Biochemist: The target is a serine/threonine protein kinase from Mycolicibacterium insubricum, possibly just one domain, and the binder is a nanobody.

Target: MLPPGIDGNGCAPDTAGSTQPSIVCKGSGTAGDPSRLTLTGAGDKAGLDAAFNQVVNRTKVVLCPGNIQSPGPWRRSAAPQVSAGTLMCGWQDKTPVVAWTDESRLLVVVAEGAPGVDALTALYRWWTTHS

Starting nanobody: QVQLVESGGGLVQTGGSLRLSCAASGRIDSNYIMGWFRQAPGKEREFVSSISWSGSYTFYANSVKGRFTISRDNAKNTVYLQMNSLKAEDTAVYYCAAKSGPIAGPFDPIAVDYWGQGTQVTVSS

Structure prediction before any mutation:
């Protein structure tokens, strides 16, 4: 299931689908929305953590907007007693990145935004309305 | 389409108690977490407390733990904040807030979907 606001028609497998279940989706071009979204499936929790750590290792990690721990847990408003996964905010060169895991679906999601001074805040605000 | 209306603020002496209410109208349902923020003059709005729809998950800022209790009555679509052992530092405008979707941290104000108009609480010695 794609996050809200991402057009499924702009999605394609990242590589030949024989080894790694990854999908890359292009953004709509709307300011503040991600320009690129990458979804990677894992077989179990250990694989999920390993895939997420690869994203973290290539990212200059910073606090999420509002001084929020990064990496750190995130929750759904409908069920806040249970951590839904891990969220990270950062930069890959000039590209803002918001990446998270969805533990119930064993997914790593990486959202990349357009560069800019307030670009990470805009991308994070987009994340707060998508799960 | 959603309105949050706070009430119950006022003037109280140090050590006293107040109970705030936040009545919600519109489409607040089980997808929402609700809570309270406060803002003293010249300061940033800060998190106070939050509560899940069922009431089974509550969370408090360290500065109010043990003194404030959040609760809700879904039949009245209302959230309450019982404030006991009030201190001068609790003086602020108190805002009700509602949020659906993902939350990072204790209840991020940048992500709040709906704010109330605020109710003044003043604690005097």

How do they sit together?

Structural biologist: All structures and binding effects here are computed and would need experiments to confirm them. Numbering runs sequentially along each chain, with no antibody scheme. The binder's CDR3 makes most of the contacts, hydrogen bonding to the target's R75 and S77 loop and lying against its Y124, W127 and T128 helix. From CDR1 and CDR2, binder residues I33, S52 and Y57 gather around target P80.

Biochemist: Binder P102 nestles against target W74, W127, T128, H130 and S131. Which is predicted to bind more strongly, P102K or the starting design?

Structural biologist: The starting design, by far. The mutant has no reliable pose. A long, charged lysine probably suits this tryptophan-lined spot much less than a compact ring does.

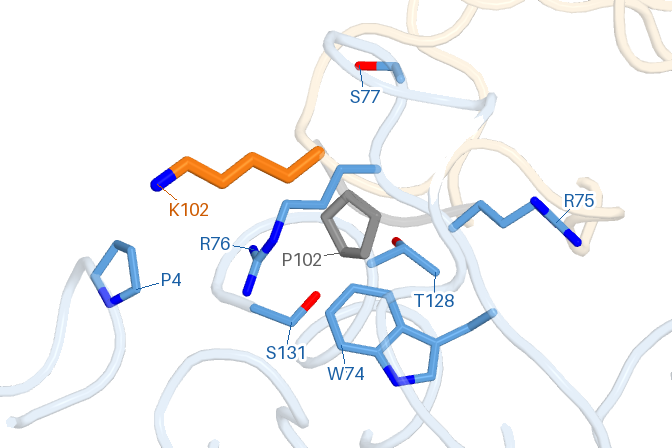
P102K near target W74, T128 and S131, with the old side chain gray, the new one orange and target residues blue. Only one of the repeated predictions is pictured each time, with dashes for its possible hydrogen bonds; the description keeps to bonds found in a majority of the models.

Biochemist: With P102M at that same spot, would the modelled complex be more or less stable?

Structural biologist: Much less stable, again without a dependable pose. Methionine is nonpolar, so charge cannot be the whole explanation. Both swaps suggest that proline's shape or its grip on the backbone matters.

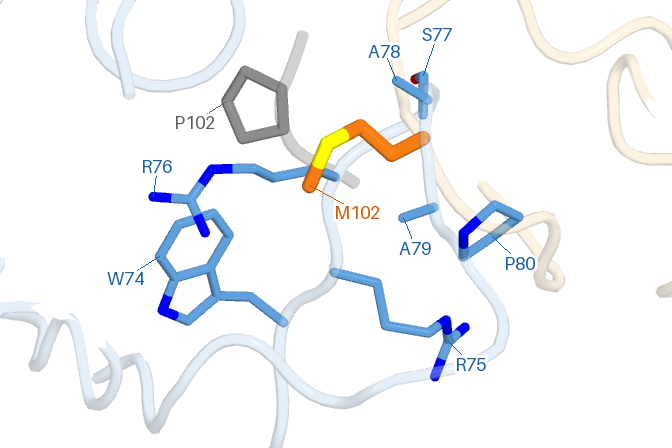
P102M laid onto the earlier pose, with target W74, R75 and S77.

Biochemist: Binder I33 rests on target S77 and P80, and A111 in CDR3 on target T128. How does I33L with A111G look for binding?

Structural biologist: Promising: predicted binding improves, and this becomes the running best. L33 keeps the same partners, while G111 only grazes T128 and T129. Binder Y57 gains a hydrogen bond to target R75, and the K99 side chain and P102 backbone gain bonds to T128. CDR3 may settle better against the helix, but neither swap can be credited alone.

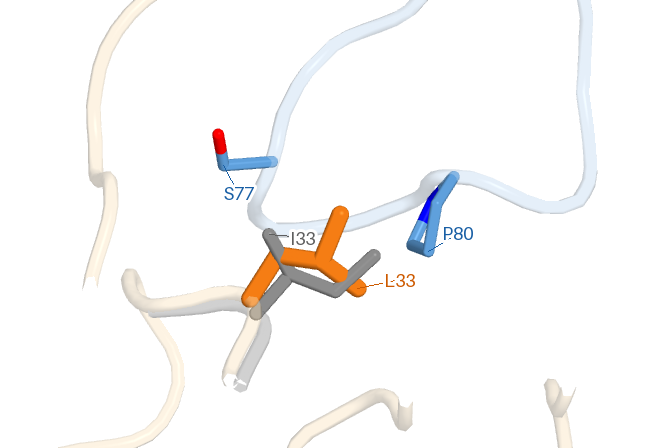
I33L beside target S77 and P80.

Biochemist: Binder S100, in CDR3, just brushes target S77. Does S100G improve predicted affinity?

Structural biologist: No, it holds about steady, so S100 stays. Glycine skims S77 and T128. Binder N31 picks up target S77 and A78, while L33 and the K99 backbone lose S77. The serine side chain seems to contribute little.

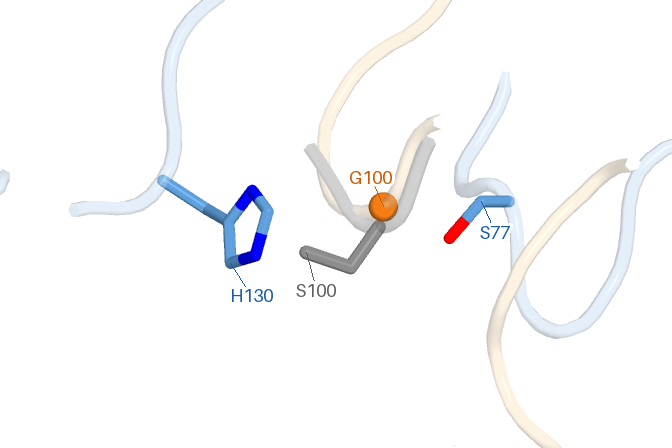
S100G with target S77 and H130.

Biochemist: Binder K99 hydrogen bonds to target T128 through its side chain and to S77 through its backbone. Rank K99R against the running best.

Structural biologist: The running best is predicted to bind more strongly. Arginine barely reaches either residue, and the bonds from binder Y57 to R75 and P102 to T128 disappear. The charge is unchanged, so lysine's length and small tip probably matter.

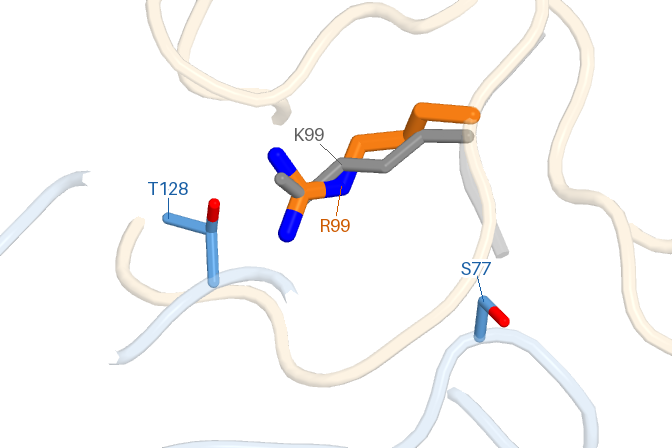
K99R with target S77 and T128.

Biochemist: Binder Y57 hydrogen bonds to target R75 and lies on P80 and Q81. Would Y57V make the complex more or less stable?

Structural biologist: Less stable, in the prediction. Valine still meets P80 and Q81, and binder F59 now touches R75, but the hydrogen bond is gone, and K99 and P102 lose bonds to T128. Tyrosine's reach and hydroxyl likely both help.

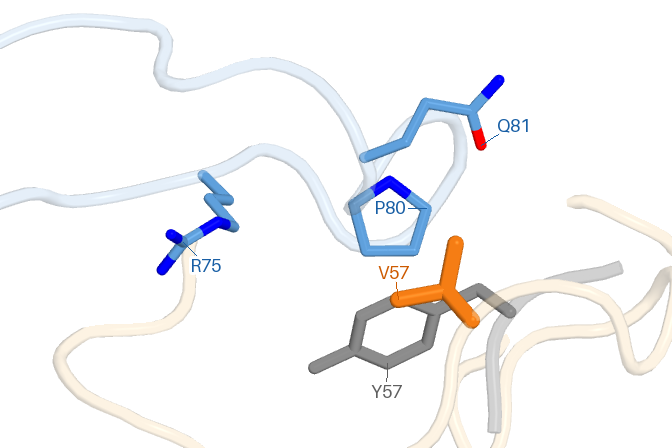
Y57V with target R75, P80 and Q81.

Biochemist: Binder S30, in CDR1, has only a glancing contact with target A78. How does S30K look?

Structural biologist: Unremarkable, with predicted binding about unchanged, so it is not kept. Lysine also just grazes A78, though binder K99 loses its bond to the T128 backbone. This rim position probably has room for a long polar chain.

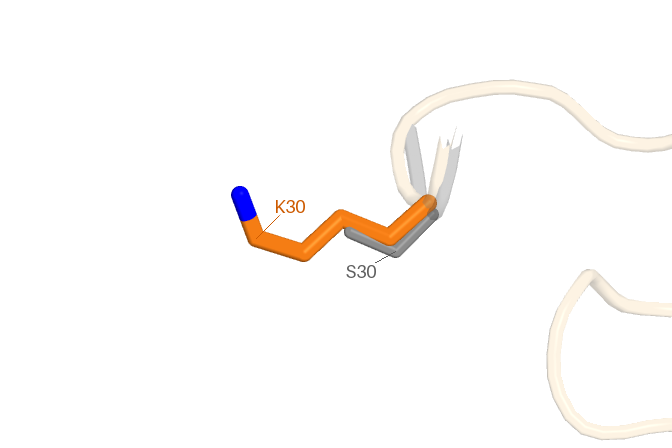
S30K, with no target residue close enough to be drawn.

Biochemist: Binder G101 hydrogen bonds through its backbone to target S77, and Y57 meets R75, P80 and Q81. Does Y57E with G101P raise predicted affinity?

Structural biologist: No, it drops sharply, and no convincing pose emerges. Proline removes the backbone NH and restricts the loop, while glutamate gives up the aromatic ring. Either could be responsible.

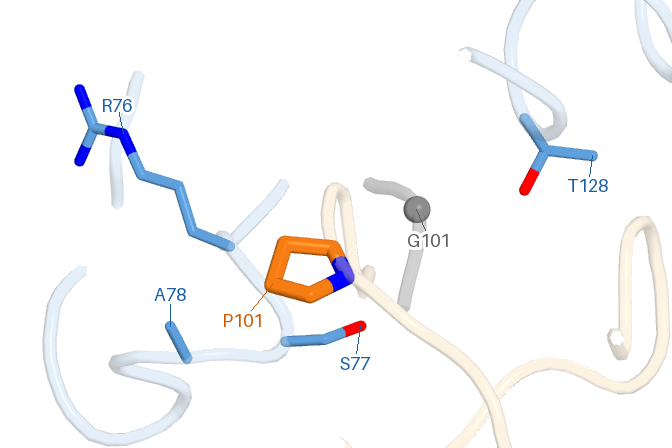
G101P laid onto the earlier pose, with target R76, S77 and T128.

Biochemist: In CDR3, A104 sits against target W127, and S100 brushes S77. Which ranks higher, S100L with A104L or the running best?

Structural biologist: The running best is predicted to bind far more strongly, and the mutant's placement is uncertain. Two leucines may overcrowd a closely fitted loop, though their effects cannot be separated.

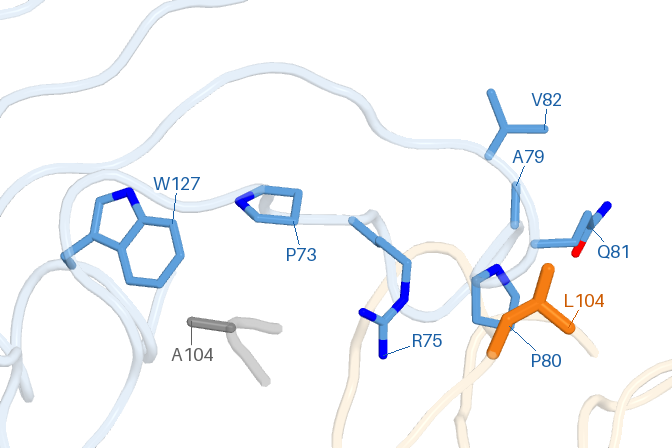
A104L laid onto the earlier pose, with target P73, R75 and W127.

Biochemist: Take S30L with Y57W, replacing the binder's serine near target A78 and its tyrosine on R75, P80 and Q81. More or less stable?

Structural biologist: Less stable, as modelled. L30 makes no lasting contact. W57 covers P80 and Q81 without bonding to R75, and the binder's G105 backbone loses its R75 bond too. That fits a role for the tyrosine hydroxyl, but S30L may contribute.

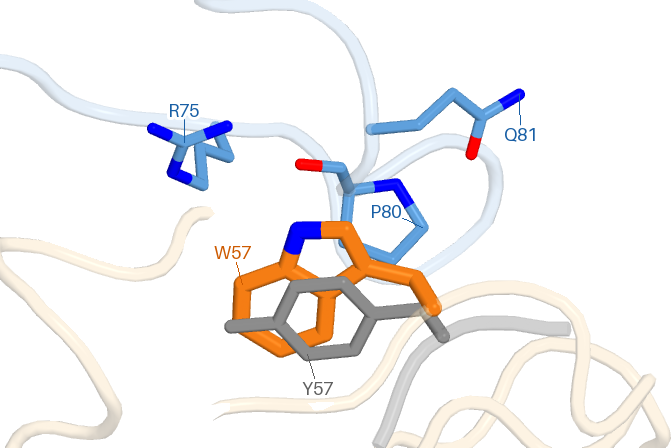
Y57W with target R75, P80 and Q81.

Biochemist: Binder L33 leans on target S77 and P80. How does L33N look for binding?

Structural biologist: Very poor; predicted binding deteriorates greatly. Asparagine hydrogen bonds to the S77 backbone but leaves P80, as does binder S52, and Y57 loses its R75 bond. New CDR3 contacts do not compensate. The exposed proline ring apparently wants a nonpolar neighbour, such as leucine or isoleucine.

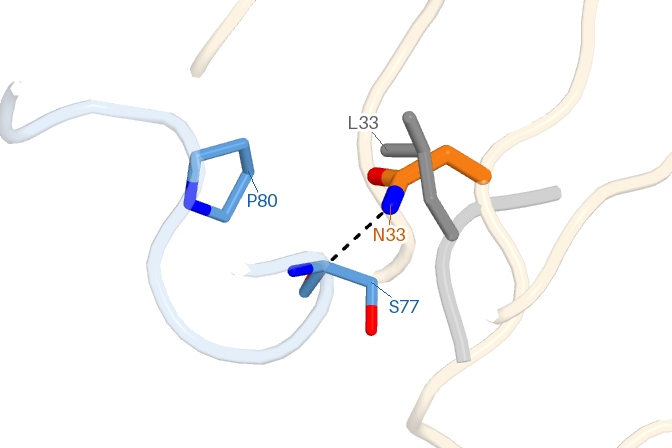
L33N with target S77 and P80.

Biochemist: Binder D108, in CDR3, rests against target Y124 and hydrogen bonds to it. Does D108N improve predicted affinity?

Structural biologist: Yes, it improves, and this mutant becomes the running best. Asparagine retains the Y124 bond, adds one to the backbone of target P65 and nestles against I68. Its amide can donate a hydrogen bond to that backbone carbonyl, which a charged aspartate cannot. Shedding the charge beside nonpolar I68 may help too.

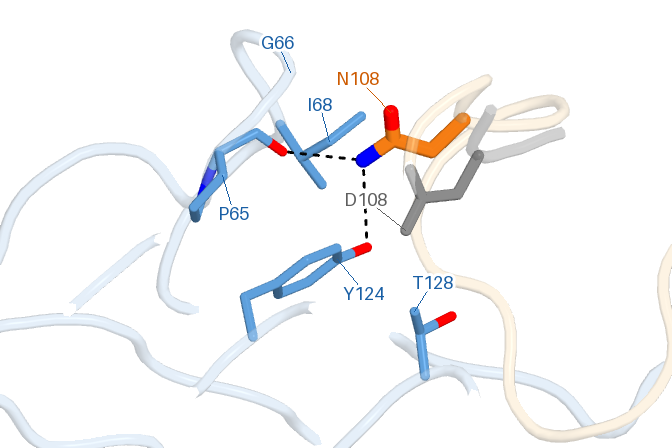
D108N with target P65, I68 and Y124.

Biochemist: Binder Y32, in CDR1, grazes target S77, where the G101 backbone is bonded. Rank Y32F with G101H against the running best.

Structural biologist: The running best is predicted to be far stronger, and the mutant has no trustworthy pose. Histidine may not fit where glycine approaches the target so closely, but the missing Y32 hydroxyl could also matter.

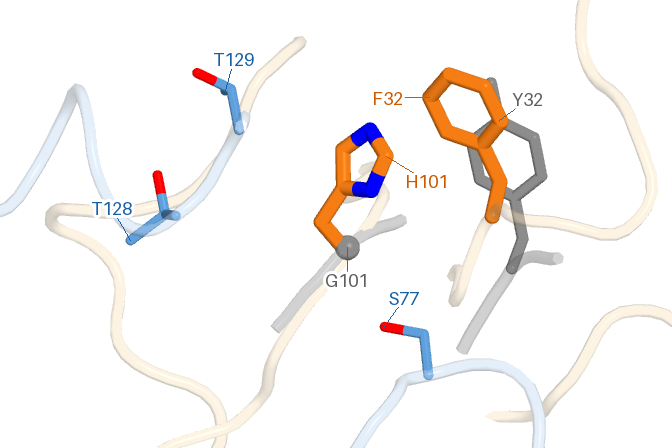
G101H and Y32F with target S77, T128 and T129.

Biochemist: The backbone of binder P106, in CDR3, bonds to target R75, and N108 meets P65, I68 and Y124. Would P106W with N108D be more or less stable?

Structural biologist: Less stable, by prediction. Tryptophan hardly touches R75, aspartate keeps I68 and Y124 but loses P65, and binder Y57 slips off R75 and P80. The reversal at 108 undoes an earlier gain, so the cost of tryptophan alone is unclear.

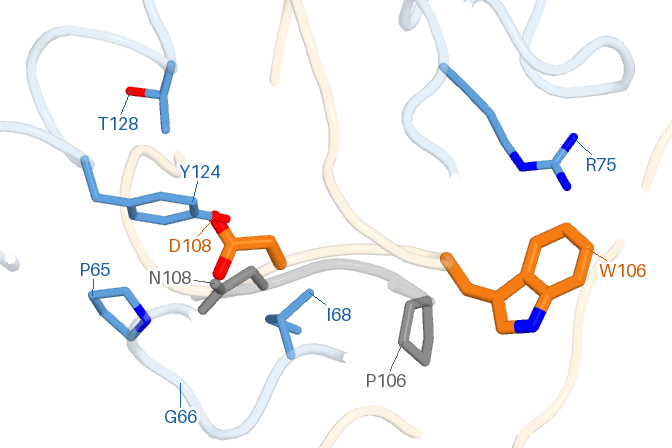
N108D and P106W with target P65, I68, R75 and Y124.

Biochemist: How does Y32S with G101H look, at those same binder positions beside target S77?

Structural biologist: Very poor for predicted binding, with no settled pose. Histidine at 101 fares badly with either a large or a small residue at 32. That casts suspicion on G101H, although both mutants also lose the tyrosine.

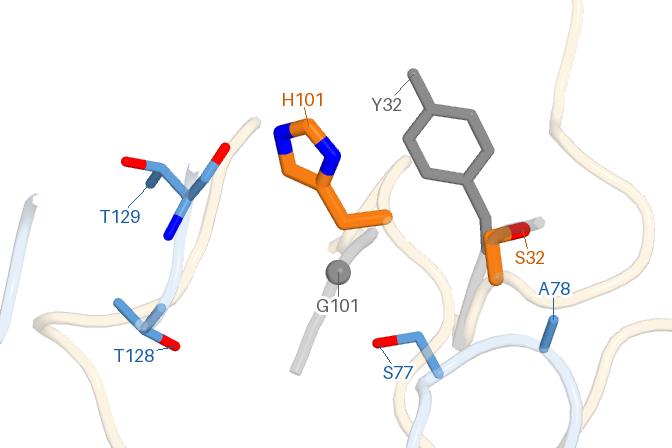
G101H and Y32S laid onto the earlier pose, with target S77, A78 and T128.

Biochemist: Binder K99 now lies along target T128 as well as bonding to it and to S77. Does K99S improve predicted affinity?

Structural biologist: No, it falls steeply. Serine keeps the backbone bond to S77 but loses T128 entirely. Binder G101, P102 and I110 also shed contacts with S77, T128 and R125, respectively. With serine seemingly too short and arginine too bulky, lysine may be what braces CDR3 against the helix.

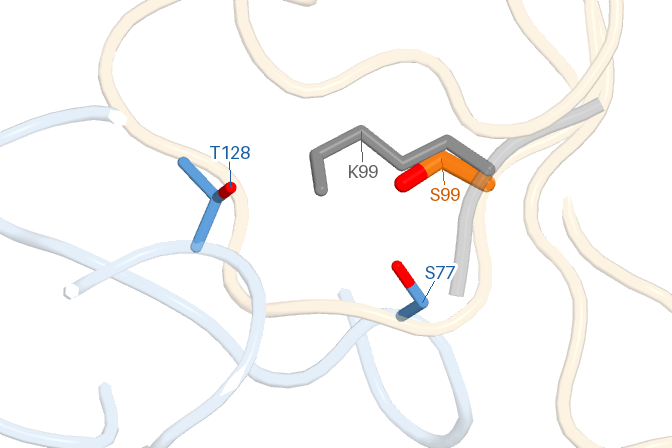
K99S with target S77 and T128.

Biochemist: Y57W with K99T changes the binder's tyrosine on target R75, P80 and Q81 and its lysine on S77 and T128. How does that rank against the running best?

Structural biologist: Far weaker in the prediction, with no clear placement. Threonine probably cannot reach T128, and tryptophan lacks the hydroxyl for R75, but I cannot divide the loss between them.

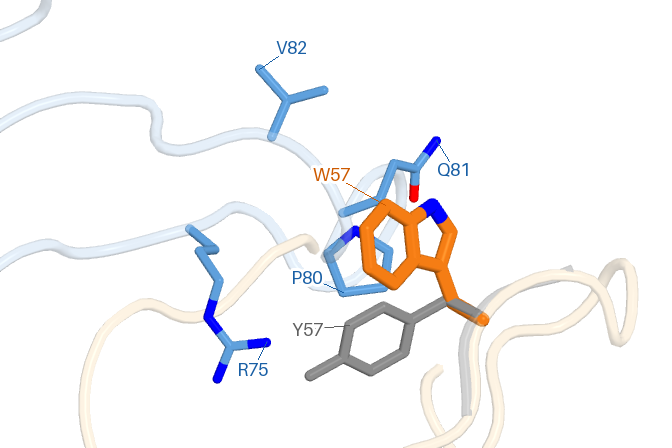
Y57W laid onto the earlier pose, with target R75, P80 and Q81.

Biochemist: In CDR3, the backbones of G101 and G105 bond to target S77 and R75, respectively. With G101F and G105A, is the complex more or less stable?

Structural biologist: Much less stable, as computed, and the pose is unresolved. Added side chains may crowd the target or disfavor bends that glycine allows. Neither swap is isolated here.

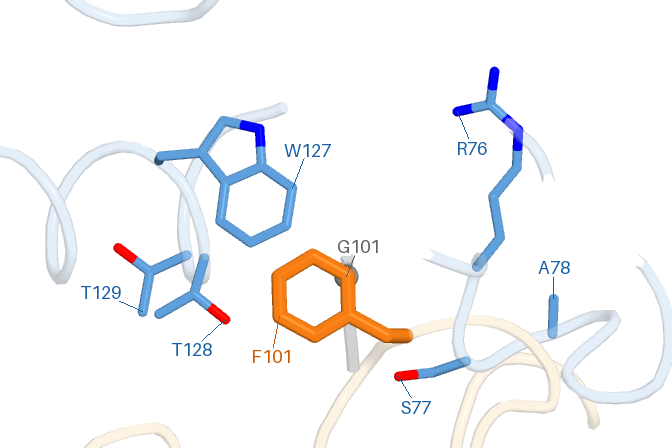
G101F laid onto the earlier pose, with target S77, W127 and T128.

Biochemist: Which design comes out best overall?

Structural biologist: The one carrying I33L, A111G and D108N. It is predicted to bind far better than the start, with a confidently modelled interface.

Final nanobody: QVQLVESGGGLVQTGGSLRLSCAASGRIDSNYLMGWFRQAPGKEREFVSSISWSGSYTFYANSVKGRFTISRDNAKNTVYLQMNSLKAEDTAVYYCAAKSGPIAGPFNPIGVDYWGQGTQVTVSS

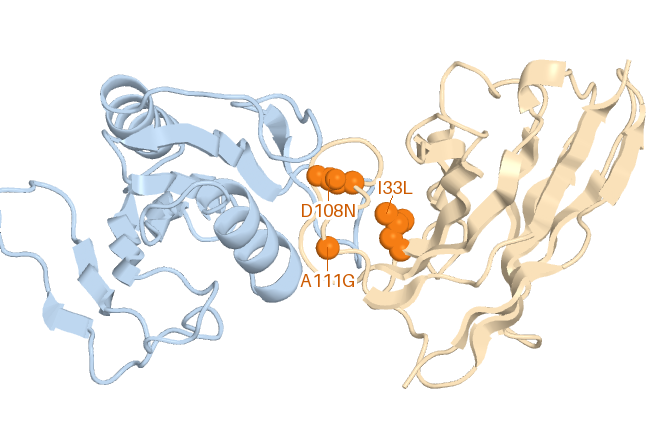
The final complex, with the target pale blue, the binder pale orange and side chains that differ from the start as orange spheres.

Biochemist: So what does this target want from a binder?

Structural biologist: The predictions favor a closely fitted CDR3 whose backbone bonds to target R75 and S77 through G101, I103, G105 and P106. They favor proline at binder 102 against W74 and W127, lysine at 99 reaching T128, and a neutral amide at 108 between P65 and Y124, with I110 packed alongside. Around target P80, they favor a nonpolar residue at binder 33 and tyrosine at 57, which also bonds to R75. Leucine at 33 with glycine at 111 is supported only as a pair.

Binder positions 30 and 100 tolerate lysine and glycine, respectively, without predicted gain. Avoid long flexible chains at 102, arginine or short residues at 99, asparagine at 33 and valine at 57. Keeping G101, A104 and G105 small also looks prudent, though that evidence comes entirely from paired swaps.